The target is a DUF1289 domain-containing protein from Halomonadaceae.

Target sequence: MSGRVVSPCVGVCSTTLGDRVCRGCQRVDDEIRDWPALEAGQRGDRMAELDALRASVASRHLRVVDAVALQAQLDRHRIRYREDQPALSRAVELLRVGRGRIRDLSRYGLEPHARLDAETLHERLAEELSQAAEARRWRLASII

Starting binder sequence: NHYEEMLYLMIQQQIADSEEGRAIFNVDEKGLKKILKVAKKNGYTDVEIEKIKDAELDFFTVTIYDPDYHR

Predicted structure:
Amino acid sequence: MSGRVVSPCVGVCSTTLGDRVCRGCQRVDDEIRDWPALEAGQRGDRMAELDALRASVASRHLRVVDAVALQAQLDRHRIRYREDQPALSRAVELLRVGRGRIRDLSRYGLEPHARLDAETLHERLAEELSQAAEARRWRLASII
Amino acid sequence: NHYEEMLYLMIQQQIADSEEGRAIFNVDEKGLKKILKVAKKNGYTDVEIEKIKDAELDFFTVTIYDPDYHR
């Protein structure tokens, strides 16, 4: 249990390129700034929403064929996950850090729907995650 | 700068959520330089860097400890 708490953002924020969402955690910039003011239950709800967003995007491109193997690889490489985090959401982070090196996704318990290398798969995920995060940003910002 | 503010907030948030008083980031070489700059600027001096050396993965794990955490 100890050391298993995971921040929603594990990567480098890309806001310096005009983006209003973080490419690593998909949170809106104001959401990151305001995060400490949320109640723990609210943070949990936001994390579950972000996990569902990541899992939904990932499911269009790959499936988890061995969740135990995926988790073992995450632990071996010190890539953290939450116990309530869906396996597909965990796979998004694995692909982010391993995209330039992974040659056999099956060793990570993953199977892409199409024959794509890990780098191309990550590029597609990153683009679709950015689009989904931007759509979420609009939903969080009152249009009125 | 706005990027450095966001990264600092992420370090604080992970430390606040950690039972072990630490923040952990997985970064490439460019991200490593940025996070180390932000950590140093904000008084985080207890930093561990591990490069996972594996034929299939090539990244750094950076662990930043709360200066007040006893480990």

All structures and binding effects described here were computed, not measured.

In the first trial, the binder bearing R22N and D54Q was predicted to fall far short of the starting design, which was retained. R22 had made no steady contact, whereas the binder's loop residue D54 had formed a salt bridge with target R76 and a hydrogen bond with target H77. The variant could not be placed confidently. Losing the acid may have mattered, but the changes were not separated.

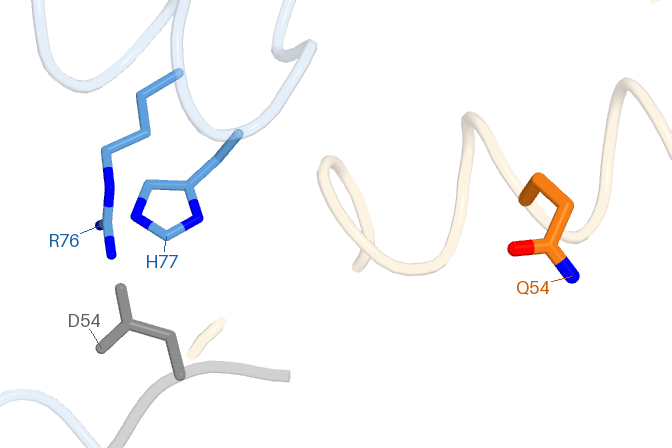
D54Q is shown by target R76 and H77, with the variant laid onto the earlier pose, the old side chain gray, the new one orange and target residues blue. Throughout, dashed lines are the polar contacts of just the one model drawn; the text counts only contacts that most of the models share.

For the N26Q variant, the interface was predicted to bind better, and this became the best design so far. In the binder's first strand, N26 had offered only a backbone hydrogen bond to target R96. Glutamine kept it, hydrogen-bonded to the backbone of target R78 and R80, and rested against I79 and R80. The extra methylene probably helped the amide reach that loop.

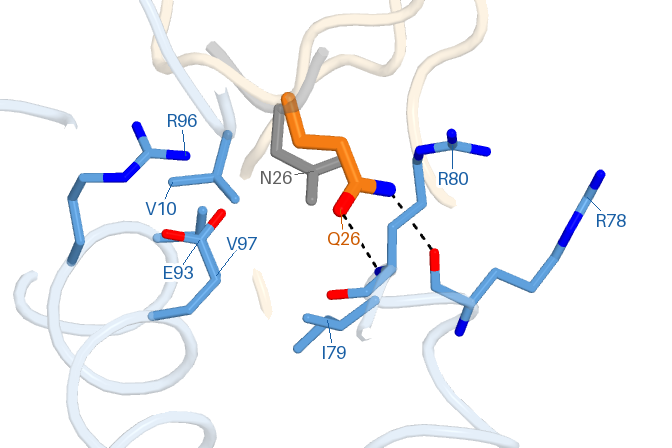
N26Q is shown with target R78, I79, R80 and R96.

In trial 3, L9Y and A55V together raised predicted binding, and both were carried forward. In the first helix, Y9 lay against target R33, where leucine had also touched I32. V55 traded alanine's backbone hydrogen bond to target R101 for packing against R76 and H77, while the binder's I52 gained contact with target R78. A better-seated loop is a plausible explanation, though neither change was tested alone.

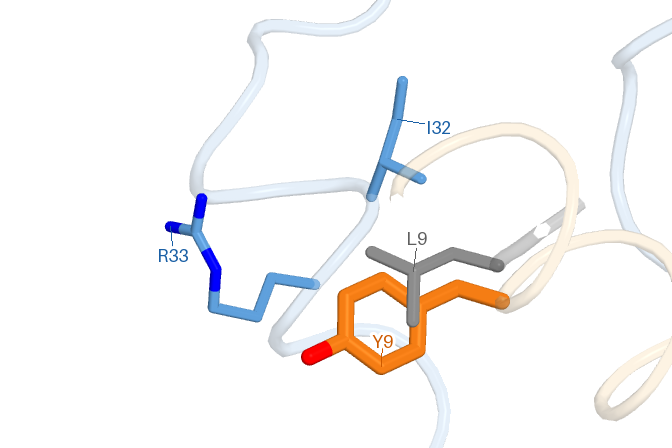
L9Y is shown with target I32 and R33.

Relative to the best design so far, M10L with Q26N greatly weakened the predicted association and was dropped. In the first helix, L10 still touched target C9 and I32 but lost methionine's contact with C13. N26 gave up the bonds to the backbone of target R78 and R80, undoing the gain of trial 2 and making it the likelier cause.

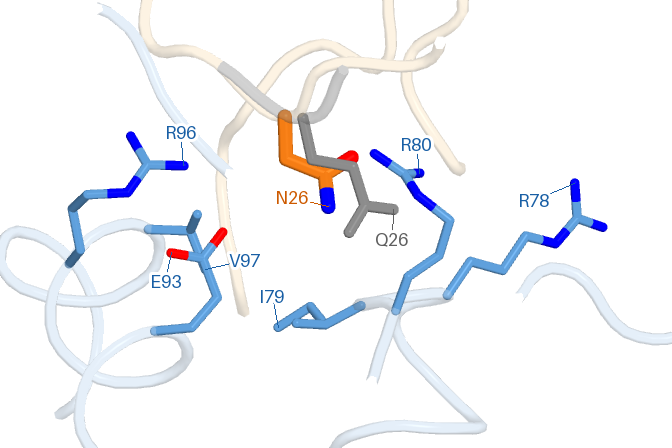
Q26N is shown with target R78, I79, R80 and R96.

The binder bearing L7M and M10L was predicted to perform about like the best design so far and did not replace it. Both residues tried at position 7 only grazed target C13. L10 stayed against target C13 and I32 while losing C9. Leucine thus seemed acceptable here, which further implicated Q26N in the previous trial.

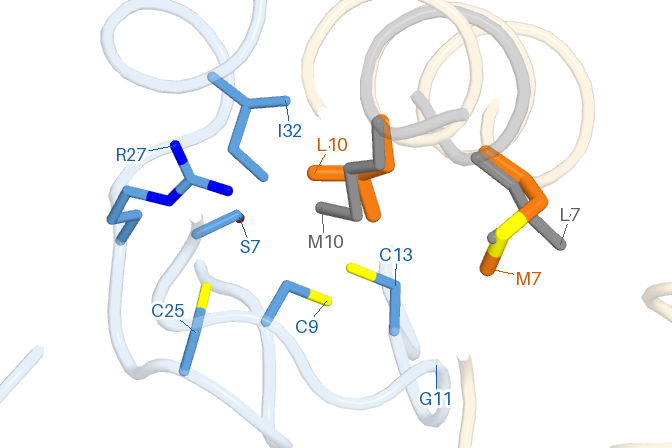
M10L and L7M are shown with target C9, C13 and I32.

For the E56R variant, the modelled interface bound far worse, and the change was discarded. The loop glutamate had lain against target R101 and hydrogen-bonded to Y108 and, through its own backbone, to H77. Arginine made only glancing contact, and the binder's L57 also lost its bond to target H77. A positive charge probably suited this arginine-rich surface poorly.

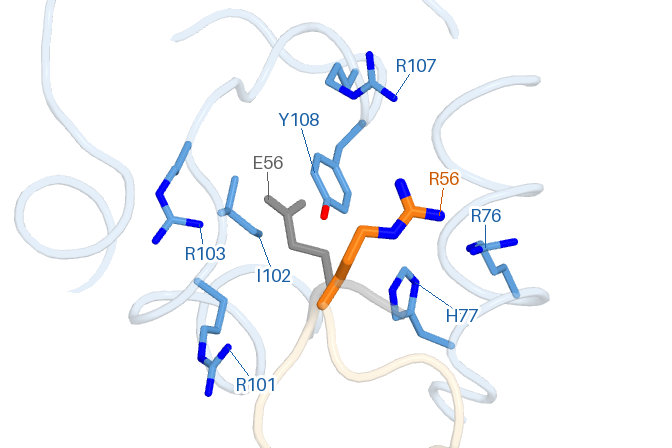
E56R is shown with target H77, R101 and Y108.

In trial 7, I52Y sharply lowered predicted binding and was not kept. Tyrosine preserved this loop position's packing against target R78 and added a hydrogen bond to H77. However, the binder's V55 and E56 lost their contacts with target H77, and its K53 came close to the like-charged target R101. The bulky ring apparently gained its bond at the expense of the neighboring residues.

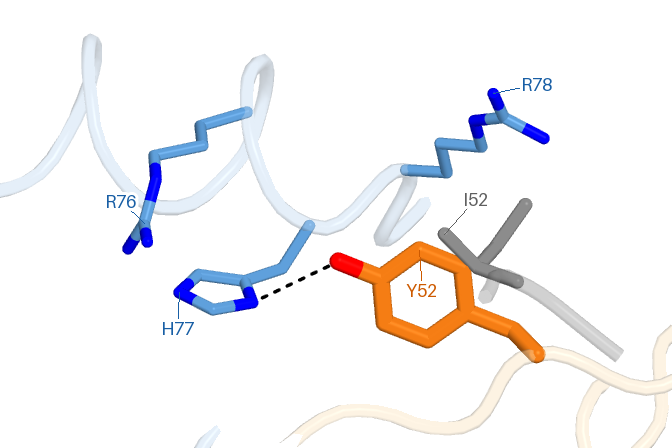
I52Y is shown with target R76, H77 and R78.

Compared with the best design so far, Y3M with I24Q weakened the predicted association, and both were set aside. Near the start of the first helix, Y3 had rested on target C13, whereas methionine only brushed T15. In the first strand, Q24 kept isoleucine's packing against target R80 and added a hydrogen bond. Losing the ring may have outweighed that bond, but the effects were not isolated.

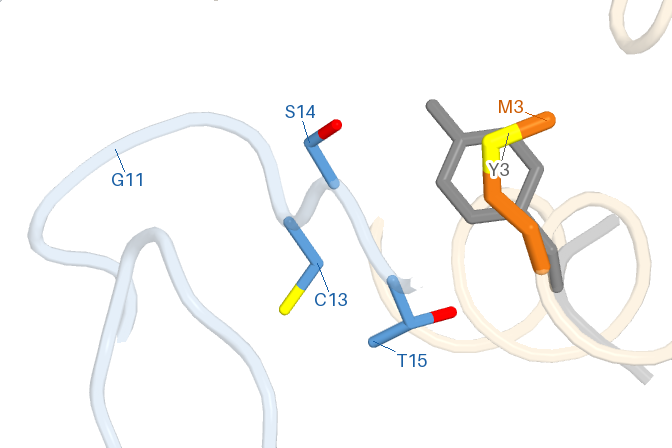
Y3M is shown with target C13, S14 and T15.

The binder bearing Y3F and E19F was predicted to do far worse than the best design so far and was rejected. F3 touched target C13 as tyrosine had, and loop position 19 only skimmed the target's N-terminal segment before and after. The change removed a hydroxyl and a negative charge, but the contacts did not explain so large a loss.

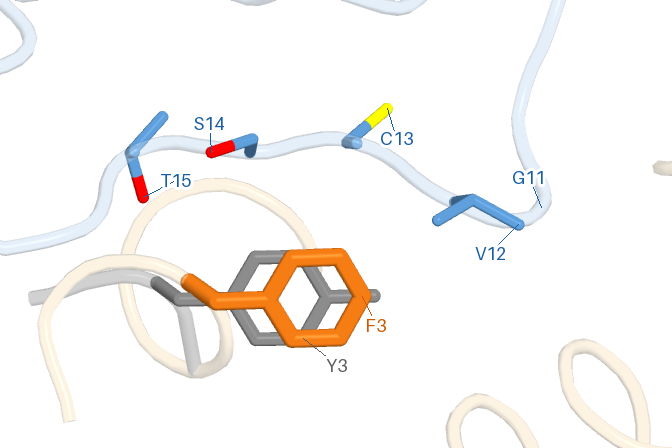
Y3F is shown with target V12, C13, S14 and T15.

For the variant with Q26N and I52D, the interface was predicted to bind worse, so neither was adopted. This time N26 did reach the backbone of target R78 and R80, although without glutamine's packing against I79 and R80. D52 left target R78 for a hydrogen bond to H77. As with tyrosine at that position, the binder's V55 and E56 lost their hold on target H77.

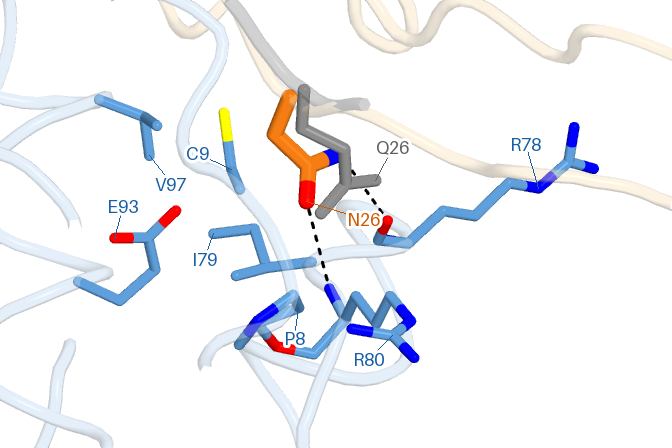
Q26N is shown with target C9, R78, I79 and R80.

In trial 11, E20A and L57V greatly lowered predicted binding and were discarded. E20 had no stable contact, while the binder's loop residue L57 had nestled among target H77, G98, I102 and Y108. No reliable pose emerged. The shorter valine may have underfilled that site, though it was not tested alone.

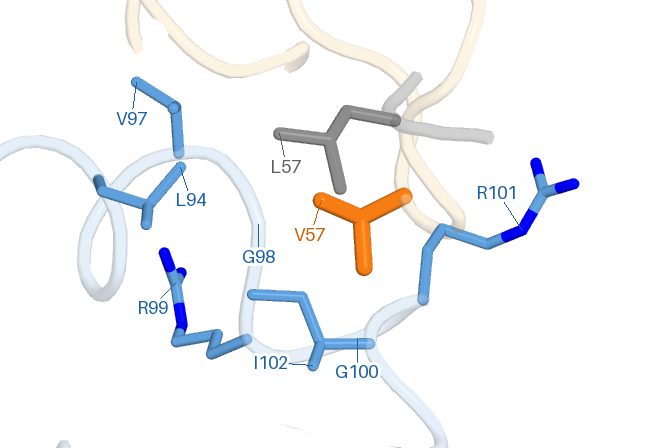
L57V is shown by target G98, R101 and I102, with the variant laid onto the earlier pose.

Relative to the best design so far, Q26L with D54W weakened the predicted association severely, and the pair was dropped. The binding pose was again uncertain. Leucine could not supply glutamine's side-chain hydrogen bonds to the backbone of target R78 and R80. D54 had by then only grazed target R76, but a bulky tryptophan there could also have contributed.

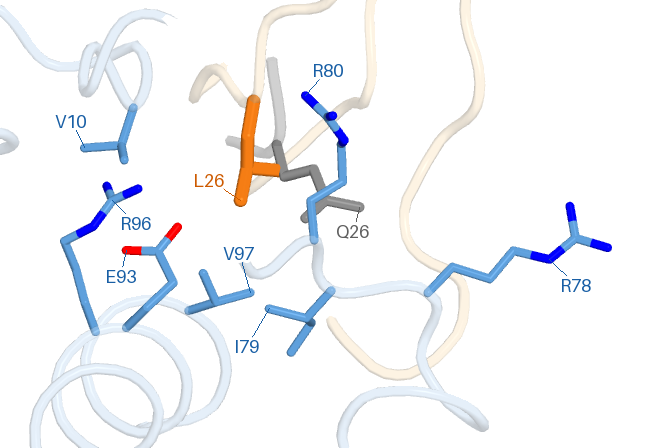
Q26L is shown with target R78, I79, R80 and R96.

The binder bearing Q13N and D17E was predicted to outperform the best design so far and took its place. In the first helix, N13 kept the packing against target W35 and hydrogen-bonded to R27 and the backbone of I32, restoring bonds that glutamine had made in the starting design. E17 exchanged a backbone bond to target R4 for a salt bridge with R43, packing against V6 and a hydrogen bond to the S7 backbone. Shortening one side chain and lengthening the other seemed to suit this patch, but the credit could not be divided.

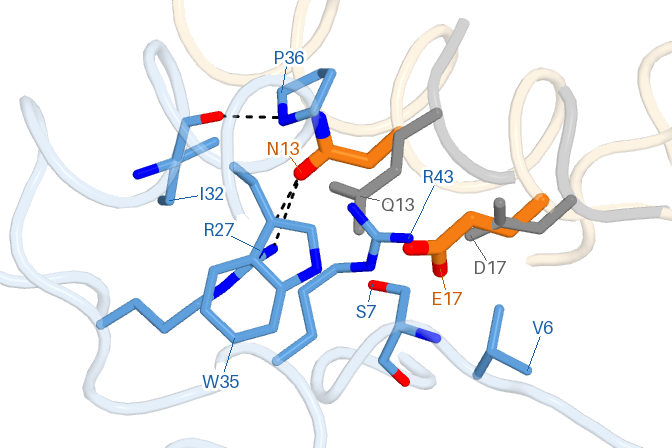
Q13N and D17E are shown with target V6, S7, R27, I32, W35 and R43.

For the variant with K33I and I52D, the computed interface bound worse, and neither change was retained. Position 33, in the binder's second helix, made no lasting contact either way. D52 again abandoned target R78 for H77, and V55 lost its packing against target R76 and H77. New salt bridges from the binder's D54 and E56 to target R76 apparently did not compensate.

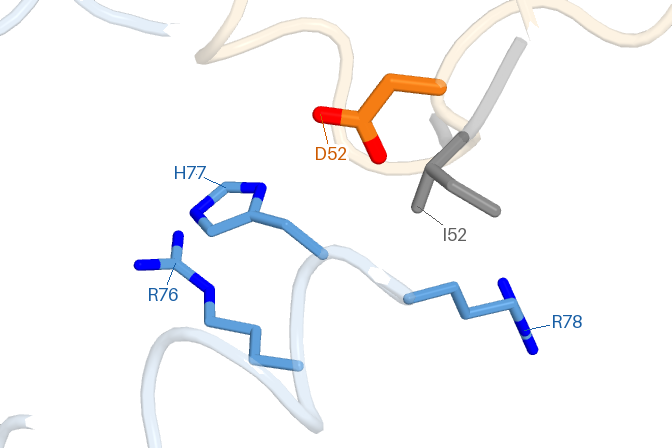
I52D is shown with target R76, H77 and R78.

In trial 15, Y3F and E56M sharply lowered predicted binding and were rejected. Y3 had by then lain along target V12 through T15, and E56 had hydrogen-bonded to target Y108 beside R101. Both substitutions removed polar groups, and the variant had no dependable pose. Each position had figured in earlier losses, so either could have been responsible.

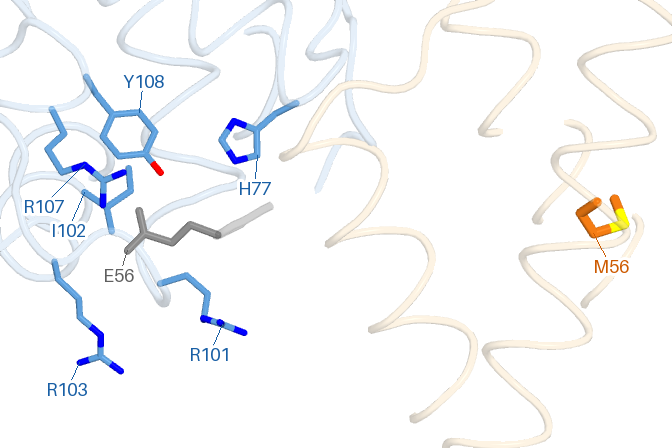
E56M is shown by target H77, R101 and Y108, with the variant laid onto the earlier pose.

Compared with the best design so far, V27I greatly weakened the predicted association and was not kept. In the first strand, valine had packed against target V12, whereas isoleucine only brushed G11, V12 and R96. Farther away, the binder's V55 lost target R76 and H77. That one added methylene did so much suggested a tight fit.

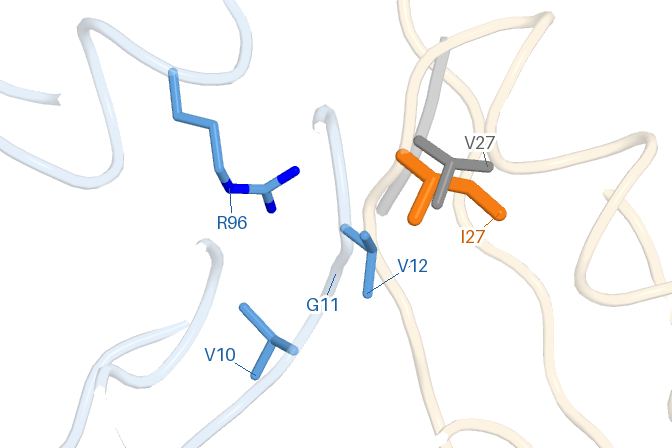
V27I is shown with target G11, V12 and R96.

The binder bearing D58G was predicted to fall well below the best design so far and was dropped. The loop aspartate had packed against target R101 and formed a salt bridge with it. Glycine lost both interactions, and the binder's E56 also slipped off that arginine. The missing charge was the likely cause, perhaps compounded by a more flexible loop.

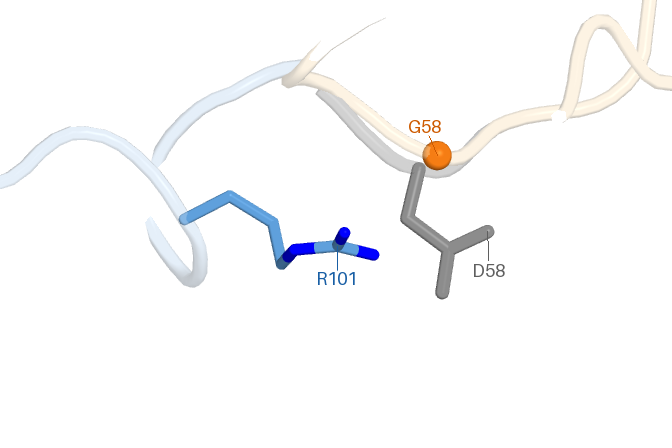
D58G is shown with target R101.

For the Q26M variant, the interface was predicted to bind far worse, so glutamine stayed. Methionine packed against target I79 and E93 and gained a main-chain hydrogen bond with G11. It could not bond to the backbone of target R78 and R80, however, and the binder's V27 lost target V12. Similar length seemed no substitute for the amide.

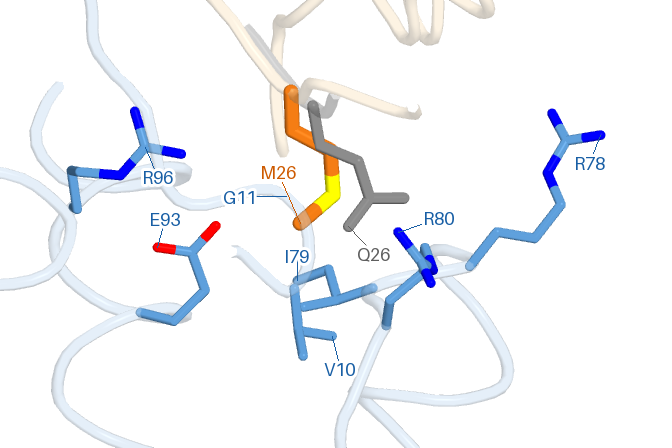
Q26M is shown with target G11, R78, I79, R80 and E93.

In trial 19, Y3D and L57E greatly lowered predicted binding and were discarded. D3 left target V12 through T15 for L17, and E57 made no steady contact where leucine had been well seated. The binder shifted, also losing the salt bridge between its D28 and target R99. Despite the target's many arginines, acids appeared to be poor replacements for these packing residues, though their effects were not separated.

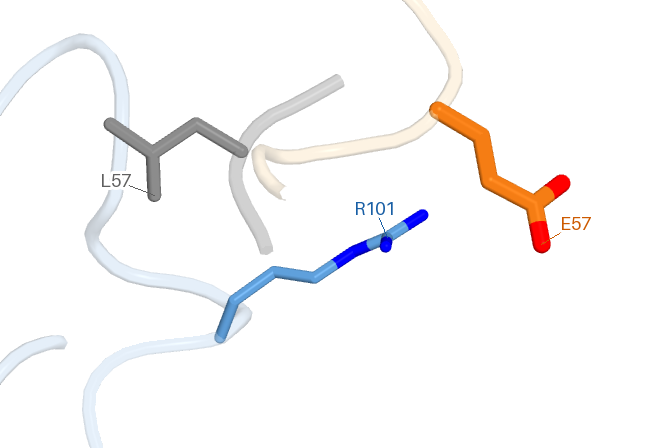
L57E is shown by target R101, with the old binder laid onto the new pose.

The best design overall came from trial 13 and carried L9Y, Q13N, D17E, N26Q and A55V. It was predicted to bind far better than the starting design, with a confidently modelled interface.

Final binder sequence: NHYEEMLYYMIQNQIAESEEGRAIFQVDEKGLKKILKVAKKNGYTDVEIEKIKDVELDFFTVTIYDPDYHR

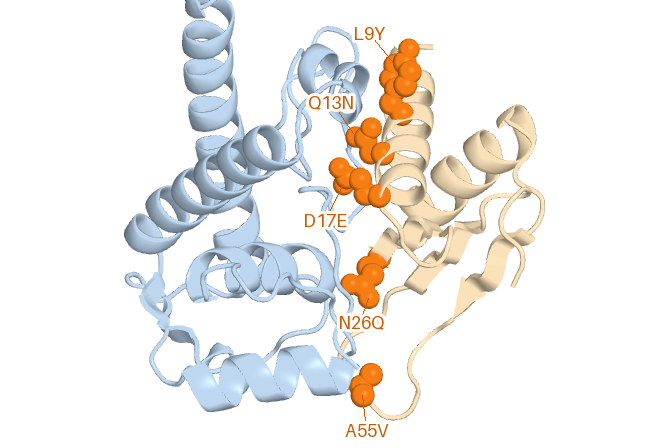
The final complex is shown with the target pale blue, the binder pale orange and the side chains that differ from the start as orange spheres.

The predictions favor a binder that engages this target through a helix, a strand and a loop. In the helix, they favor tyrosine at position 3 along target V12 through T15, and methionine or leucine at 10 against target C13. N13 and E17, favored as a pair, supply an amide for target R27 and an acid for R43. In the strand, the clearest preferences are glutamine at 26, bonding to the backbone of target R78 and R80, and a compact valine at 27 against target V12.

In the loop, the predictions favor nonpolar packing from I52 on target R78, V55 on R76 and H77, and L57 among G98, I102 and Y108, with acids at 56 and 58 beside target R101. F59 also packed against target H77, I79 and V97 but was never varied. The predictions disfavor a positive charge at 56, removal of the acid at 58, a nonpolar side chain at 26, extra bulk at 27, and substitutions at 52 that win a hydrogen bond to target H77 while displacing the rest of the loop.